User: How does a nanobody grip a surface where greasy side chains and strand backbone lie among glutamates and lysines? The target is a bacterial CheW-like domain-containing protein.

Target sequence: MMFLYVRVGNRDVALRLEDVEEVVKKKTLTPIPLSPPGFEGVMLLRGSPVPVYSLSSIMGEEKGEGKIVVVLKEKRGLLVDEVLGIKKGEPTPLSGSELASGTLGDTVVLDIEKIKRRIKW

Starting nanobody: QVQLVESGGRLVQTGGSLRLSCAASGDTSGAFLMGWFRQAPGKEREFVAAILWGIDSTYYADSVAGRFTISRDNAKNTVALQMNSLKPEDTAIYYCAARGLGRDGRVYWYWGQGTQVTVSS

Model: It has to cover the nonpolar patches while accommodating the charges beside them. Every structure and binding effect here is computed, and none is measured. Numbering runs sequentially along each chain, without an antibody scheme. Each trial mutates the current lead, initially the starting nanobody.

User: True or false: G100A, in CDR3, strengthens binding.

Model: False; predicted binding is essentially unchanged. Neither glycine nor alanine makes steady contact with the target, so the added methyl seems to have nothing to engage. G100 stays.

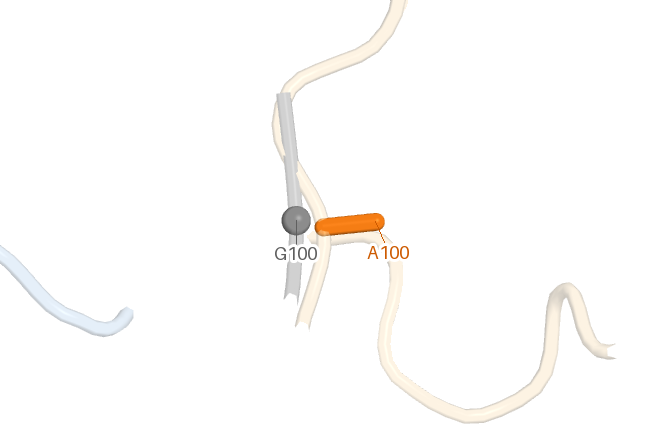
G100A, with no target residue near enough to draw; close-ups show old side chains in gray, new ones in orange and target residues in blue. Only one of the repeated predictions is pictured each time, with dashes for its possible hydrogen bonds; the text counts only contacts that most of the models share.

User: Is the CDR3 variant Y108S a stronger binder than the current lead, or a weaker one?

Model: Neither; it is predicted to bind equivalently. The tyrosine has no lasting hold on the target, nor does serine, which may explain why the ring is dispensable. The lead is unchanged.

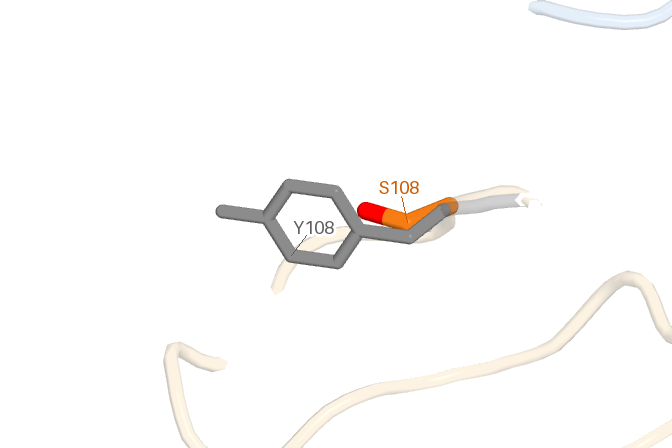
Y108S, with no target residue close enough to show.

User: Suppose W53I is introduced into CDR2. What happens to binding?

Model: It likely improves, and this variant becomes the current lead. Neither side chain steadily touches the target, but contacts shift elsewhere. The binder's R99 gains a salt bridge to target E18 and a hydrogen bond to the V20 backbone, while its W109 hydrogen-bonds to E18. Binder F32, F37 and I55 lose contact with target V20, M2 and I68, respectively. Removing the bulky indole may let the loops settle differently.

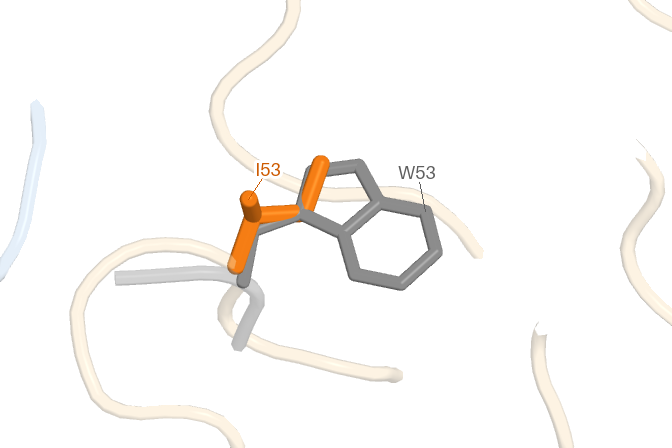
W53I, with no target residue within drawing range.

User: Label L52H, also in CDR2, as gain, loss or neutral.

Model: A large predicted loss, so L52 stays. Leucine rests against target V23, whereas the histidine variant has no reliable binding pose. A polar ring is probably a poor match for this nonpolar spot.

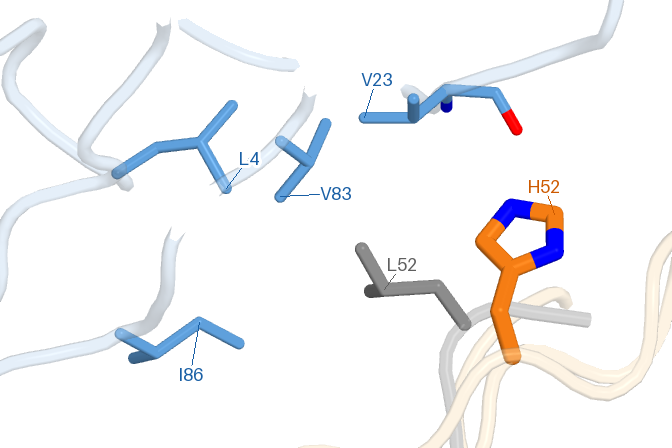
L52H laid onto the earlier design's pose, with target L4, V23, V83 and I86.

User: True or false: L101N, in CDR3, tightens binding.

Model: False; computed binding hardly moves, and the lead stands. Leucine has no steady partner, and asparagine only grazes target E21. The polar contacts gained with W53I disappear and the earlier packing returns, apparently an even trade.

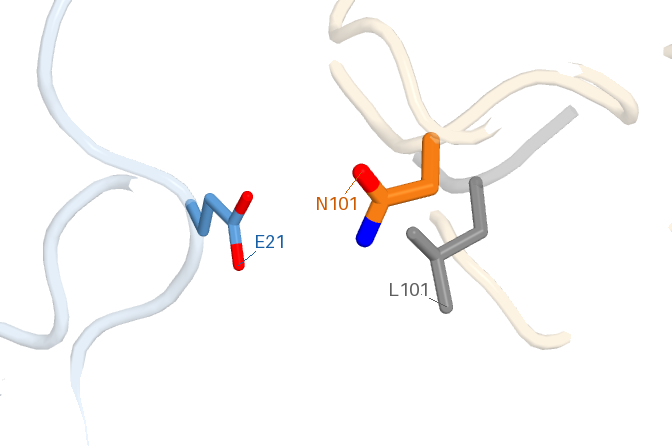
L101N beside target E21.

User: Does Y59M, in CDR2, make a stronger binder or a weaker one?

Model: A much weaker one in the model, so it is dropped. Tyrosine lies across target V83, L84 and G85 and hydrogen-bonds to the V83 backbone. Methionine reaches V83, G85 and I86, but loses L84 and the hydrogen bond. This strand seems to favor a flat ring with a polar tip.

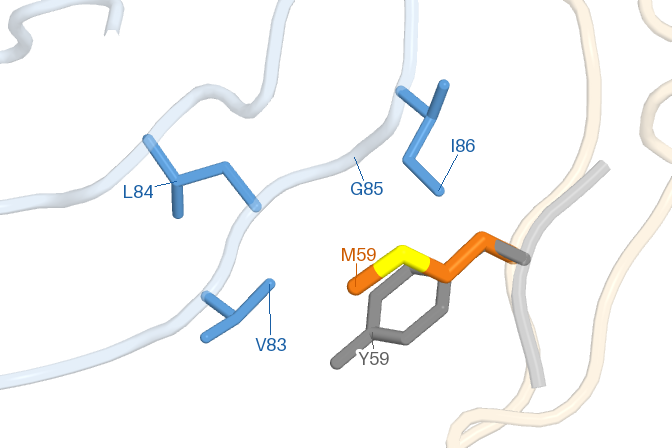
Y59M with target V83, L84, G85 and I86.

User: Suppose CDR3 carries R99P. What follows?

Model: Binding probably weakens sharply, and R99 is retained. Arginine hydrogen-bonds to the backbone of target L17, E18 and V20 and pairs with the E18 carboxylate. With proline, no convincing pose emerges. Proline cannot donate those bonds and may also distort the loop.

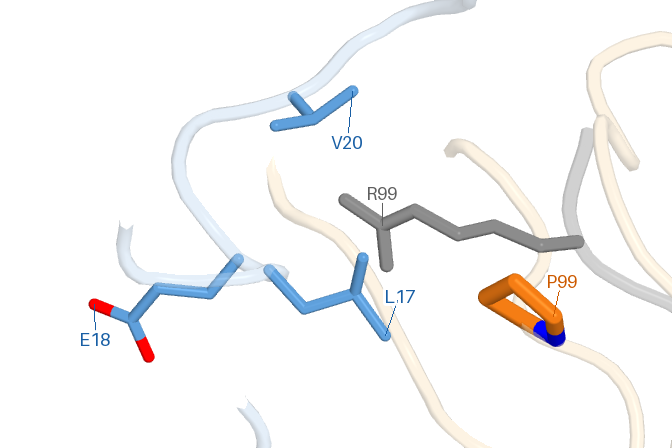
R99P with target L17, E18 and V20.

User: Is F32P, in CDR1, a gain, a loss or neutral?

Model: A heavy predicted loss, leaving the lead as it is. Phenylalanine lies against target E21 and E22, while the proline variant cannot be placed with confidence. The cause could be the missing ring or proline's constraint on the backbone; this trial cannot separate them.

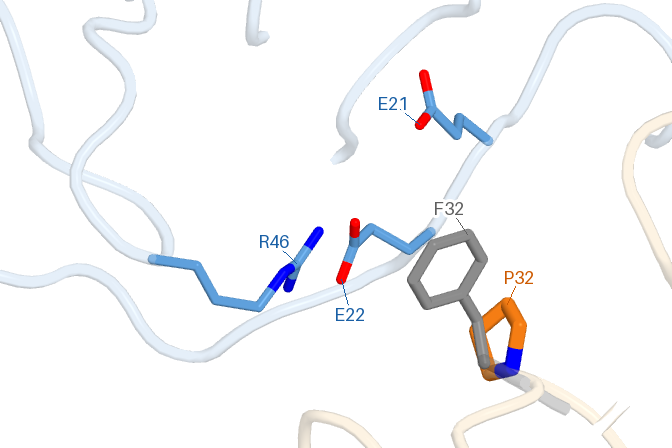
F32P with target E21, E22 and R46.

User: True or false: L52A improves binding.

Model: False; predicted binding gets far weaker, and the mutation is discarded. Leucine's contact with target V23 gives way to an uncertain pose. Alanine is nonpolar but probably too short to fill the space. Together with histidine, it suggests that fit matters as well as greasiness.

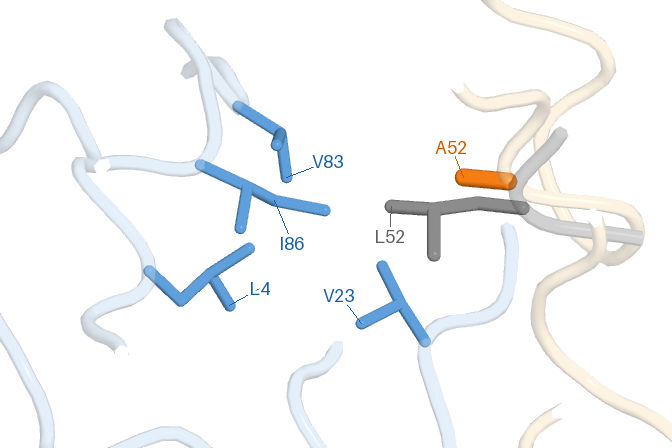
L52A with target L4, V23, V83 and I86.

User: Which describes the CDR2 variant I55F, stronger or weaker?

Model: Far weaker, by prediction, so I55 remains. Isoleucine nestles among target V23, V24, K25 and V83. Phenylalanine yields no dependable pose, perhaps because its broad, rigid ring cannot fit there.

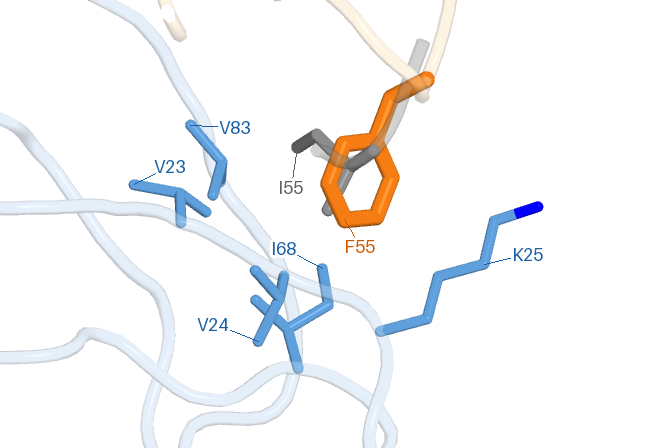
I55F with target V23, V24, K25, I68 and V83.

User: What happens if L101D is introduced?

Model: Binding probably weakens, and the lead is kept. Where leucine makes no steady contact, aspartate brings a negative charge close to target E21. The other contacts shift just as they do with the harmless L101N, which points to charge repulsion as the cause.

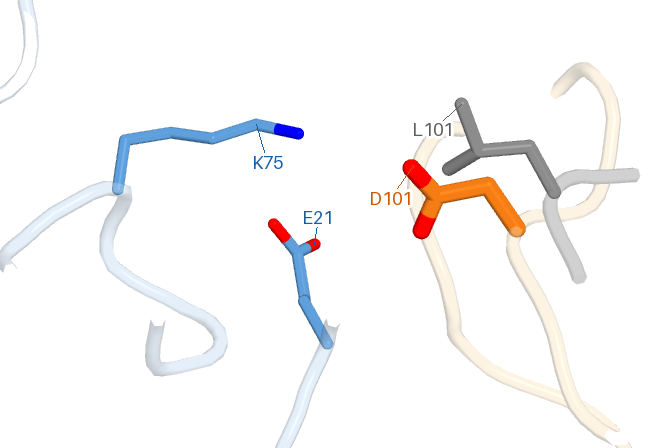
L101D with target E21 and K75.

User: Label F32S as gain, loss or neutral.

Model: A predicted gain, and it joins W53I in the current lead. Serine keeps the contact with target E22 but gives up the ring's packing on E21. Binder L101 now meets E21, V107 meets target K73, and F37 regains target M2, although R99 and W109 lose their bonds to E18.

A small polar residue may suit these acidic neighbors and let other groups move in. Since the ring is expendable, the F32P result more likely reflects proline's backbone.

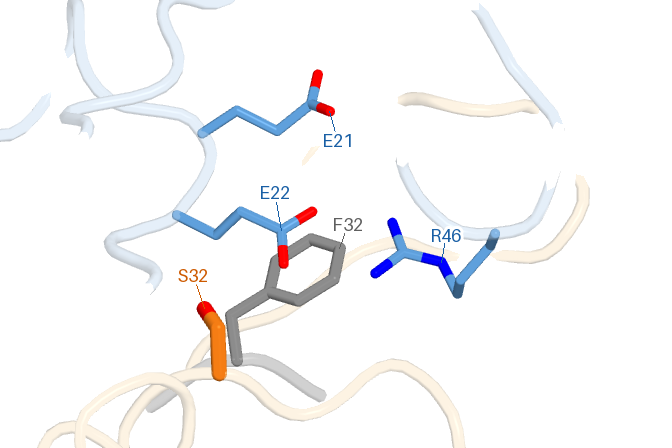
F32S with target E21, E22 and R46.

User: True or false: I55L strengthens binding.

Model: False; modelled binding gets weaker, so isoleucine stays. In this lead it touches target V23, V24, K25, I68 and V83, and leucine touches them all too. However, binder Y59 loses its hydrogen bond to the V83 backbone. Moving the side-chain branch may disturb the seating of CDR2. As with phenylalanine, being hydrophobic seems insufficient.

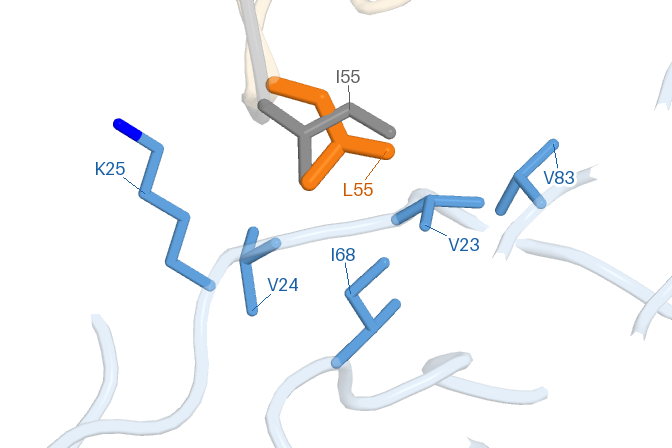
I55L with target V23, V24, K25, I68 and V83.

User: Is the L52W variant stronger or weaker than the current lead?

Model: Much weaker in the prediction, and it is set aside. Leucine now contacts target V23 and I86, and tryptophan extends that to L4, L17 and E22. Binder L33 also gains I86, and binder R99 is no longer near the like charge of target K73. These seemingly helpful changes do not explain the loss. Crowding is plausible, since every replacement tried here departs from leucine's shape and fares badly.

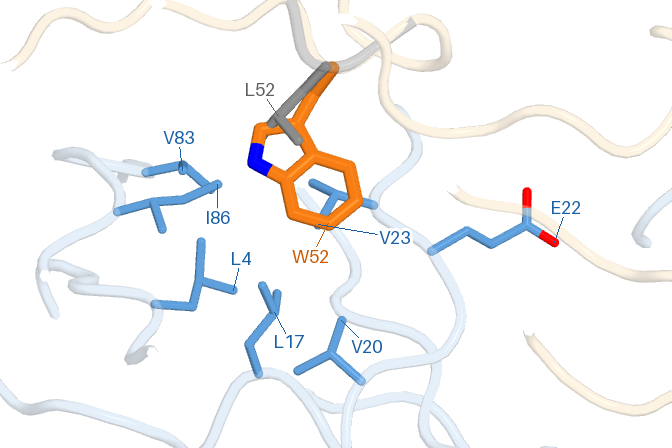
L52W with target L4, L17, V20, E22, V23, V83 and I86.

User: Suppose T58P goes into CDR2. How does binding respond?

Model: It likely improves, and the mutation is carried into the current lead. Neither residue holds the target steadily and no other contacts change, so the contacts offer no explanation. Proline might stiffen the backbone beside binder Y59 in a useful shape.

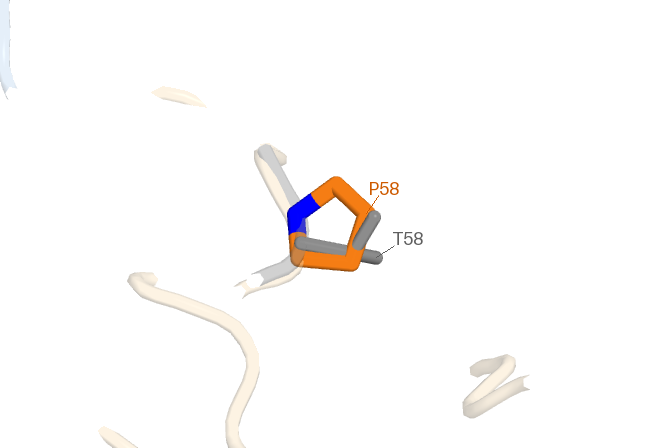
T58P, with no target residue near enough to appear.

User: Is G100V a gain, a loss or neutral?

Model: Neutral in the model, so G100 stays. Valine, like glycine and alanine, finds no steady partner. Binder R99 gains a hydrogen bond to the target's E21 backbone and moves clear of K73, while binder S32 loses its bond to that backbone and V107 leaves E21. The changes appear to cancel.

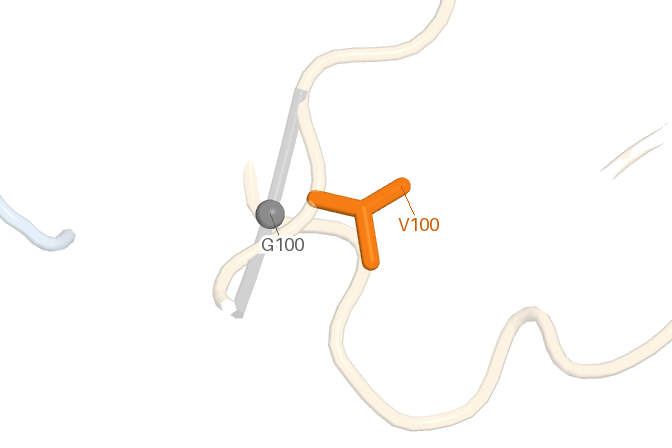
G100V, with no target residue close enough to draw.

User: Which design comes out best overall?

Model: The one combining W53I, F32S and T58P, which is predicted to bind far better than the start, with a confidently modelled interface.

Final sequence: QVQLVESGGRLVQTGGSLRLSCAASGDTSGASLMGWFRQAPGKEREFVAAILIGIDSPYYADSVAGRFTISRDNAKNTVALQMNSLKPEDTAIYYCAARGLGRDGRVYWYWGQGTQVTVSS

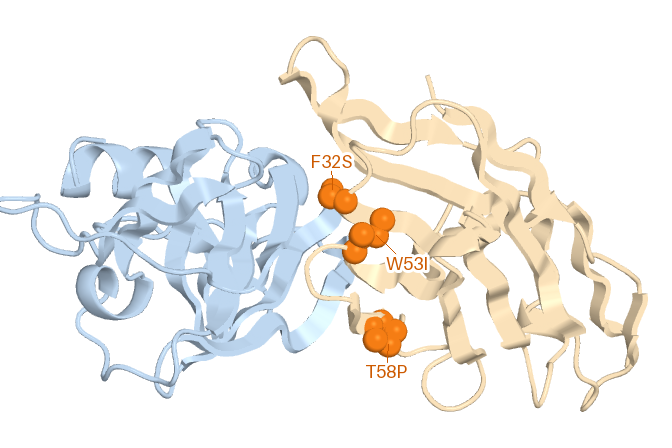
The whole final complex, with the target pale blue, the binder pale orange and side chains that differ from the start as orange spheres.

User: What does this target want from a binder?

Model: The predictions favor a closely fitted CDR2: leucine at 52 against target V23 and I86, isoleucine at 55 among V23, V24, K25 and V83, and tyrosine at 59 along V83 to G85, bonding to the backbone. They also favor serine at 32, bonding to the target's E21 backbone, and arginine at 99, bonding to that of L17 and V20, though only proline is tested against it. Away from direct contact, they prefer isoleucine at 53 and proline at 58, while 100 and 108 tolerate the changes tried.

Binder F37 and F47 cover target M2, E44 pairs with target K88, V107 meets E21 and K73, and W109 rests on L17, but no trial tests their importance.

The predictions argue against reshaping 52 or 55, even with other hydrophobic residues, and against methionine at 59, proline at 32 or 99, and a negative charge at 101 beside target E21.